Client: The target is a MoaD/ThiS family protein: MARVRVKLAGMIERRMVNQVYEEELEKELRLKELFERLDKKGGRSKRYFKQMLKLPIQPVLLINGEQSDLPEALEKVVKDGDEIALLMPMAGG

The starting minibinder is: ESLEEVKKERLKMMEFLYDIQEHLPGAKKLYEKYKKKLEESNDIEELYRILDEYWKEFVRELRASRQ

A model of the two together, with the target as the first chain:
Amino acid sequence: MARVRVKLAGMIERRMVNQVYEEELEKELRLKELFERLDKKGGRSKRYFKQMLKLPIQPVLLINGEQSDLPEALEKVVKDGDEIALLMPMAGG
Amino acid sequence: ESLEEVKKERLKMMEFLYDIQEHLPGAKKLYEKYKKKLEESNDIEELYRILDEYWKEFVRELRASRQ
Repeated sequence: MARVRVKLAGMIERRMVNQVYEEELEKELRLKELFERLDKKGGRSKRYFKQMLKLPIQPVLLINGEQSDLPEALEKVVKDGDEIALLMPMAGG
Repeated sequence: ESLEEVKKERLKMMEFLYDIQEHLPGAKKLYEKYKKKLEESNDIEELYRILDEYWKEFVRELRASRQ
């Protein structure tokens, strides 16, 4: 059982998005699988994680406060106590 | 979209970002600098630039902390 926190922040489709998710995982998930799970929980077909990851300018990924390289980090197994942040440029307008 | 609503959104995002890096040296000073700029501005285009500039400095500080 892994307990994890995920923070999402950025400008998506001209909307400012900032979300905090707290999850309990009963099985091992890779980071990409966690993001897919969170997108599905939105209940509105908004796939913020998928949208952020396909943008031409890659987001900043933090795992426990340290920047990790994308896309390679998506294959990492999420561990109990992980704090994950996916951050996008905030250029408005 | 009113000036007041734009300020509120931008301040909320800046607070969210500050919470992510507040443990790093200089994070509070950086946040307070840009918060003051935001509060004093009356120009929507400037409000957009302030958040963008804060974000860029935020990332720069995160990257510097890896060393």

Consultant: The structures here are modelled, so every effect on binding is a prediction rather than a measurement.

Client: In binder helix 3, Phe58 touches target Leu87, and Leu62 meets the target's own Leu62. How does F58V with L62I compare with the start?

Consultant: It probably far outperforms it, and becomes the running best. Ile62 keeps its partner, Val58 only grazes Leu87, and binder Met13 and Leu17 leave target Met90. Binder Ile20 gains target Ala85, while His23 hydrogen-bonds to the target's Gly65 backbone. Less bulk may let the helices resettle, though neither mutation is isolated.

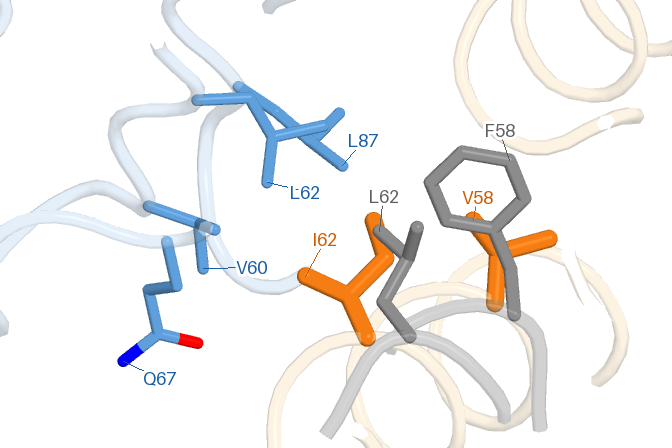
F58V and L62I by target Leu62 and Leu87, with old side chains gray, new ones orange and target residues blue. Throughout, dashed lines are the polar contacts of just the one model drawn; the description keeps to bonds found in a majority of the models.

Client: In helix 1, Arg10 and Met13 touch target Met16, while Phe16 spans target strand residues Lys7 to Ala9 and Asn18 to Val20. Do R10I, M13F and F16M disrupt association?

Consultant: Yes, predicted association suffers badly, with no reliable placement of the binder. Flexible methionine may be a poor substitute for the flat ring.

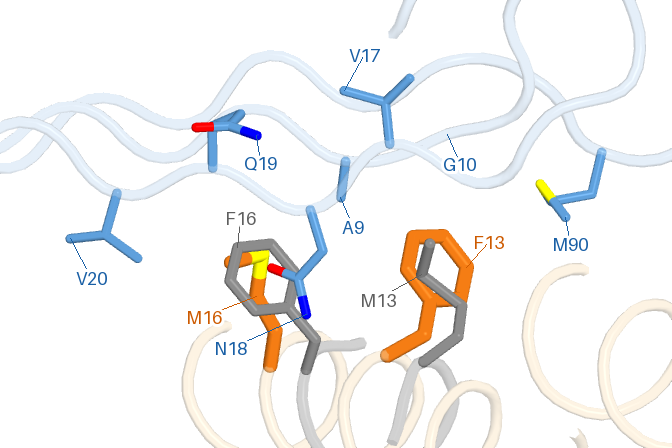
F16M and M13F by target Ala9, Asn18 and Val20.

Client: Binder Arg10 touches target Met16, and Arg63 skims target Gln58, Val60, Gln67 and Pro89. What is your verdict on R10Y with R63M?

Consultant: Unfavourable; expected binding drops sharply, and no clear complex emerges. Losing positive charge may matter, but these modest contacts don't explain it.

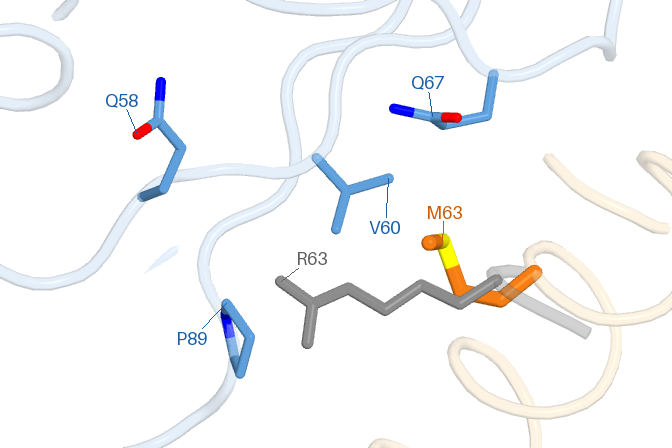
R63M by target Gln58, Val60 and Pro89.

Client: Binder Asp52 brushes target Met90 and Ala91. Trp55 lies against those plus Ala9, Gly10 and Leu87, hydrogen-bonding to the target's Met88 backbone. What happens with D52E and W55E?

Consultant: Binding probably deteriorates greatly. Both glutamates touch target Met90, and Glu55 bonds to its backbone and meets Pro89, but loses the strand contacts. Charge likely suits this nonpolar patch poorly.

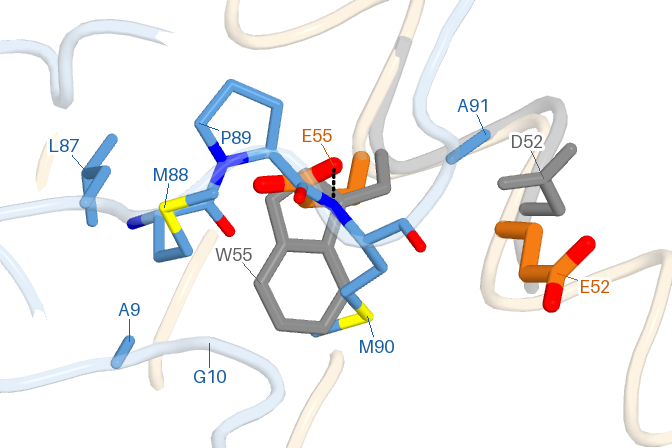
W55E and D52E by target Leu87, Pro89 and Met90.

Client: Binder Ile20 contacts target Lys7 and Ala85, Lys56 target Met90, and Ile62 target Leu62. Evaluate I20A, K56L and I62K against the running best.

Consultant: This candidate probably falls far short, and its position is uncertain. Shrinking one hydrophobic contact and charging another could both contribute.

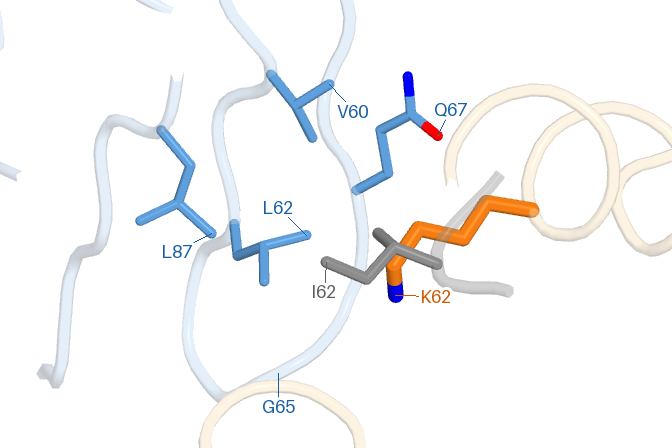
I62K by target Val60, Leu62 and Leu87.

Client: Binder Met13 meets target Met16 and Asn18; loop residue Arg66 touches target Gln67 and forms a salt bridge with Asp69. Do M13V and R66Y disrupt association?

Consultant: Yes, severely in the prediction, leaving no dependable arrangement. Valine may lack reach, and tyrosine cannot keep the charge pair.

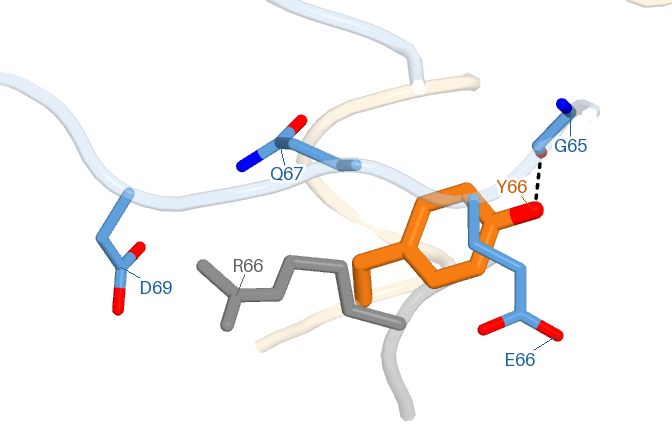
R66Y by target Gln67 and Asp69.

Client: Binder Phe16 covers the target strands, and Ile62 meets target Leu62. How would you judge F16M with I62S?

Consultant: Very unfavourably; modelled binding falls, and the interface is unresolved. Losing the ring may hurt, as may putting a small polar serine opposite leucine.

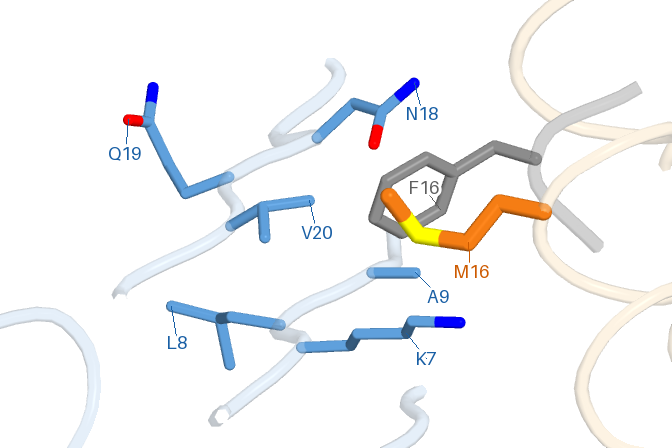
F16M by target Lys7, Ala9 and Val20.

Client: Binder Met13 and Phe16 share target Asn18, while Asp52 grazes target Met90. What happens with M13L, F16D and D52M?

Consultant: Binding probably weakens drastically, without a trustworthy docking position. Aspartate at the ring's site would likely shed water at a high cost.

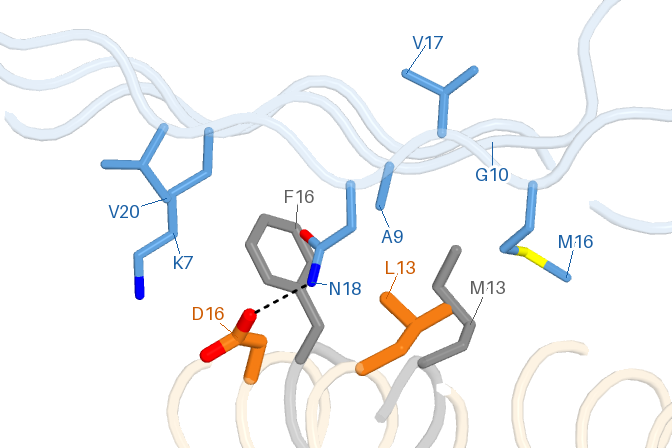
F16D and M13L by target Lys7, Met16 and Asn18.

Client: Binder Glu9 rests on target Met16, Ile20 on target Lys7 and Ala85, and Arg66 pairs with target Asp69. How do E9M, I20L and R66P compare with the running best?

Consultant: They probably do far worse, with no settled fit. Proline forfeits the salt bridge, and leucine's different branching may pack poorly.

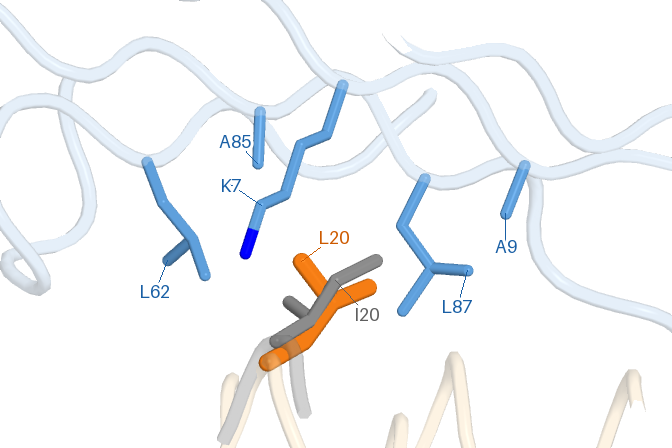
I20L by target Lys7 and Ala85.

Client: Binder Leu17 and Val58 lightly touch target Leu87, and Arg63 skims target Val60 and Pro89. Do L17F, V58A and R63E disrupt association?

Consultant: Yes, computed association is much poorer, and the binder cannot be placed reliably. Such light contacts leave the cause unclear.

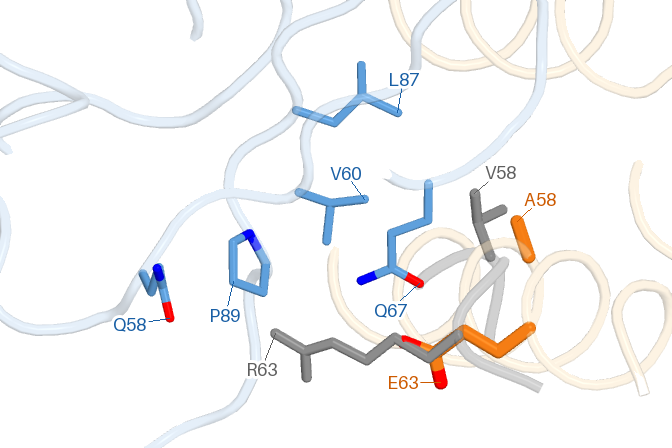
R63E and V58A by target Val60, Leu87 and Pro89.

Client: Binder Arg10 leans on target Met16, and Ile20 on target Lys7 and Ala85. What verdict do R10Q and I20V get?

Consultant: Unfavourable; predicted binding goes far down. Gln10 retains Met16, but Val20 shifts to target Leu62 and Leu87, while binder Met13 loses target Asn18 and Val59 loses Leu87. Isoleucine's extra carbon may help keep the helices aligned on the target.

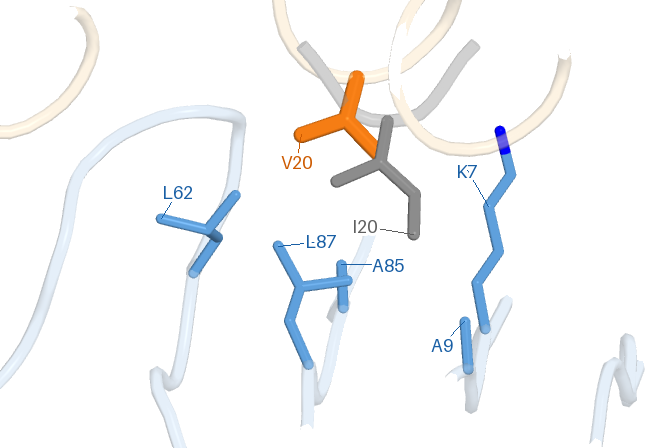
I20V by target Lys7, Leu62, Ala85 and Leu87.

Client: Binder Lys12 just reaches target Asn18, part of the surface under Phe16. What happens with K12S and F16V?

Consultant: Binding probably deteriorates steeply, with no convincing complex. Valine seems too small to bridge the strands.

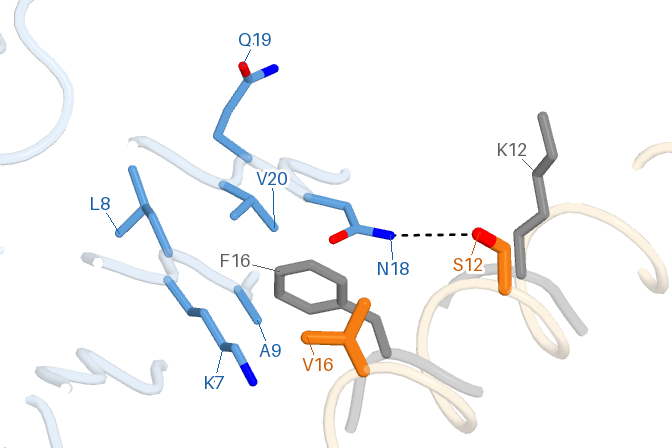
F16V and K12S by target Ala9, Asn18 and Val20.

Client: Binder Glu1 has no steady partner, Asp52 brushes target Met90, and Trp55 spans target Ala9 and Leu87. Evaluate E1M, D52E and W55Y.

Consultant: They probably underperform the running best. Tyr55 hydrogen-bonds to the target's Ala9 and Met88 backbones and, like Glu52, reaches target Met11, but loses Leu87 and Ala91. The setback is milder than with D52E and W55E, suggesting that a ring partly replaces tryptophan.

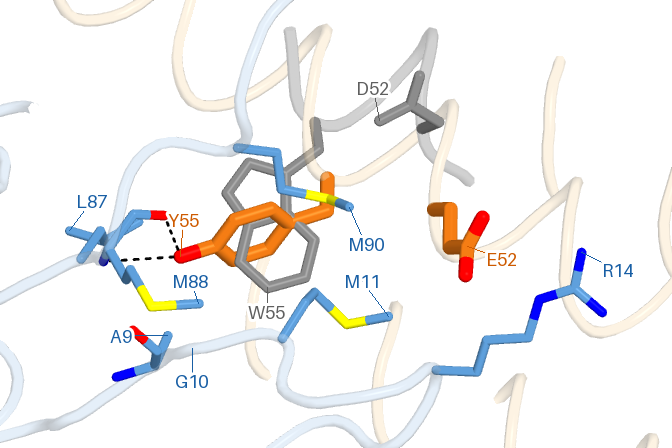
W55Y and D52E by target Ala9, Met11 and Met88.

Client: Binder Met13 and Phe16 flank target Asn18, and Val59 sits against target Leu87 and Pro89. Do M13N, F16I and V59W disrupt association?

Consultant: Yes, a large loss is predicted, with the placement in doubt. Helix 1 gives up nonpolar surface, while tryptophan may crowd valine's site.

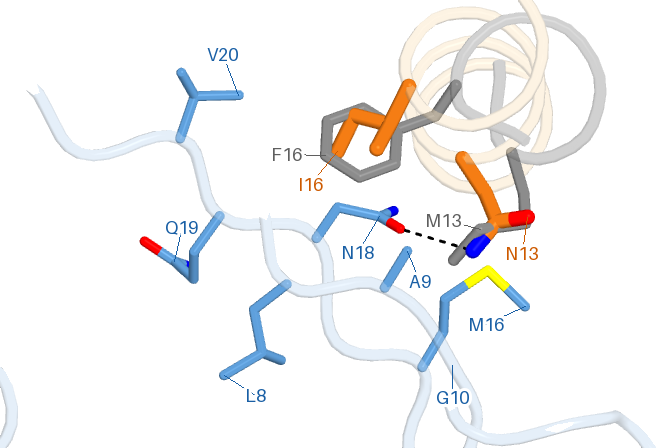
F16I and M13N by target Ala9, Met16 and Asn18.

Client: Binder Ser41 makes no lasting contact, Trp55 covers target Ala9 and Leu87, and Arg66 pairs with target Asp69. Your verdict on S41A, W55S and R66S?

Consultant: Unfavourable; expected binding goes down. Ser55 touches target Pro89 and bonds to Met90's backbone, but its strand contacts and the salt bridge disappear. Binder Met13 and Leu17 regain target Met90, perhaps cushioning the loss.

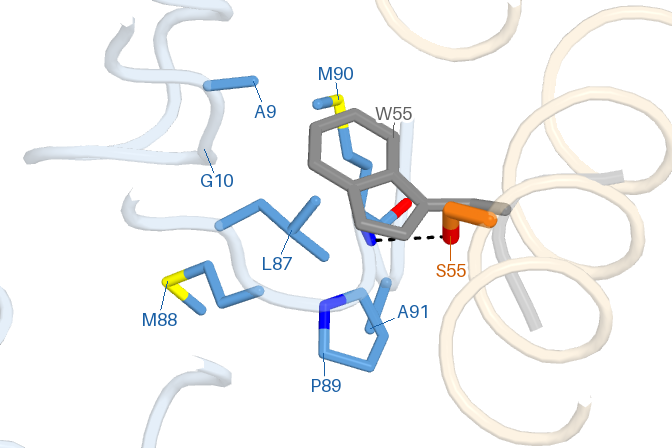
W55S by target Ala9, Pro89 and Met90.

Client: Binder Met14 and Tyr48 lack steady target contacts, while Lys56 touches target Met90. What happens with M14L, Y48K and K56L?

Consultant: Binding probably improves, making this candidate the running best. Neither new leucine steadily touches the target, Lys48 grazes target Gly93, and binder Leu51 gains target Met16. The helices may sit better together, but the contacts don't single out a mutation.

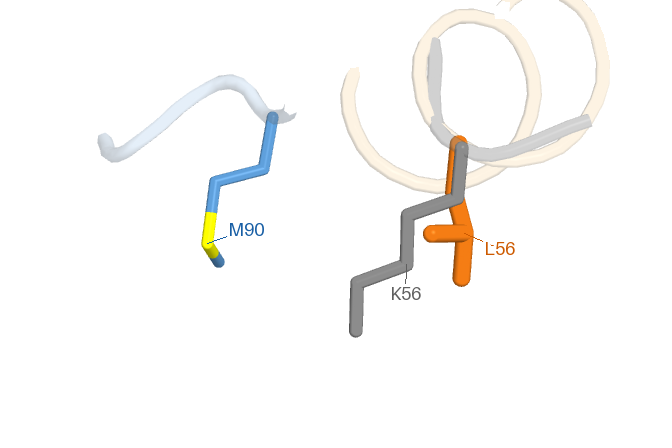
K56L by target Met90.

Client: Binder Asp52 now skims target Ala91 to Gly93, and Arg66 still pairs with target Asp69. How do D52L and R66W compare with the running best?

Consultant: They probably underperform badly, with no well-defined interface. Trading charges for hydrophobic groups removes the salt bridge, a plausible cause.

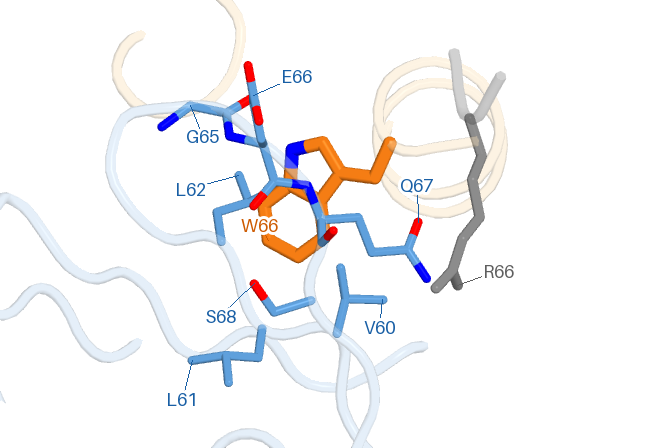
R66W overlaid on the earlier design's pose, by target Leu62 and Gln67.

Client: Binder Lys12 brushes target Asn18, Leu51 meets target Met16, and Arg66 pairs with target Asp69. Do K12R, L51T and R66L disrupt association?

Consultant: Yes, modelled association weakens greatly, and the geometry is uncertain. Leucine cannot pair with aspartate, and threonine may offer methionine too little surface.

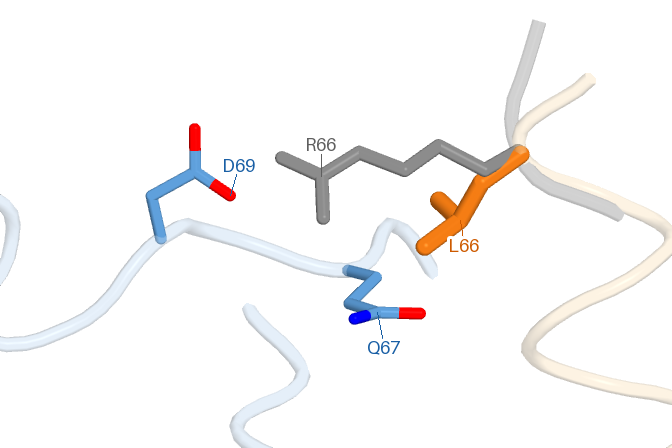
R66L overlaid on the earlier design's pose, by target Gln67 and Asp69.

Client: Which candidate is best overall?

Consultant: The one carrying F58V and L62I plus M14L, Y48K and K56L. It is predicted to bind far better than the start, with a confidently modelled interface: ESLEEVKKERLKMLEFLYDIQEHLPGAKKLYEKYKKKLEESNDIEELKRILDEYWLEVVREIRASRQ

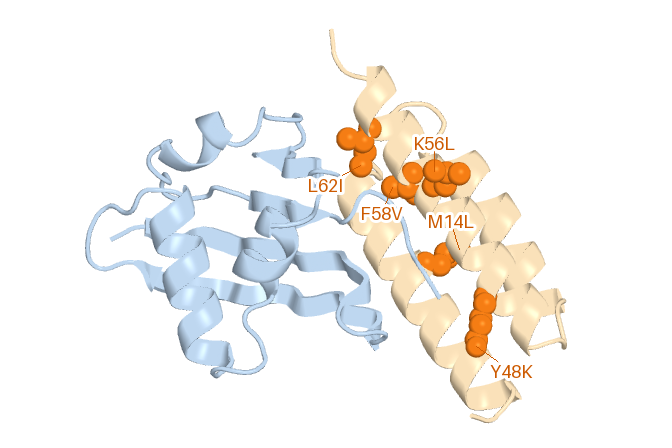
The final complex, with target pale blue, binder pale orange and mutated side chains as orange spheres.

Client: What does this target want from a binder?

Consultant: The predictions favour hydrophobic cover for its strands. In helix 1, that means aromatic Phe16 across target Ala9 and Val20, branched Ile20 against target Lys7 and Ala85, and long side chains at positions 9, 10 and 13 around target Met16. In helix 3, it means broad Trp55 bonding to the target's Met88 backbone, with aliphatic Leu51, Val59 and Ile62 meeting target Met16, Leu87 and Leu62, respectively.

Polar partners complete the interface: binder Asp19 with target Lys7, His23 with the target's Gly65 backbone, and Arg66 with target Asp69.

Because the mutations come in groups, individual roles remain inferences. Still, the predictions disfavour replacing Phe16 or Trp55, reshaping Ile20, putting charges on nonpolar patches, or giving up Arg66.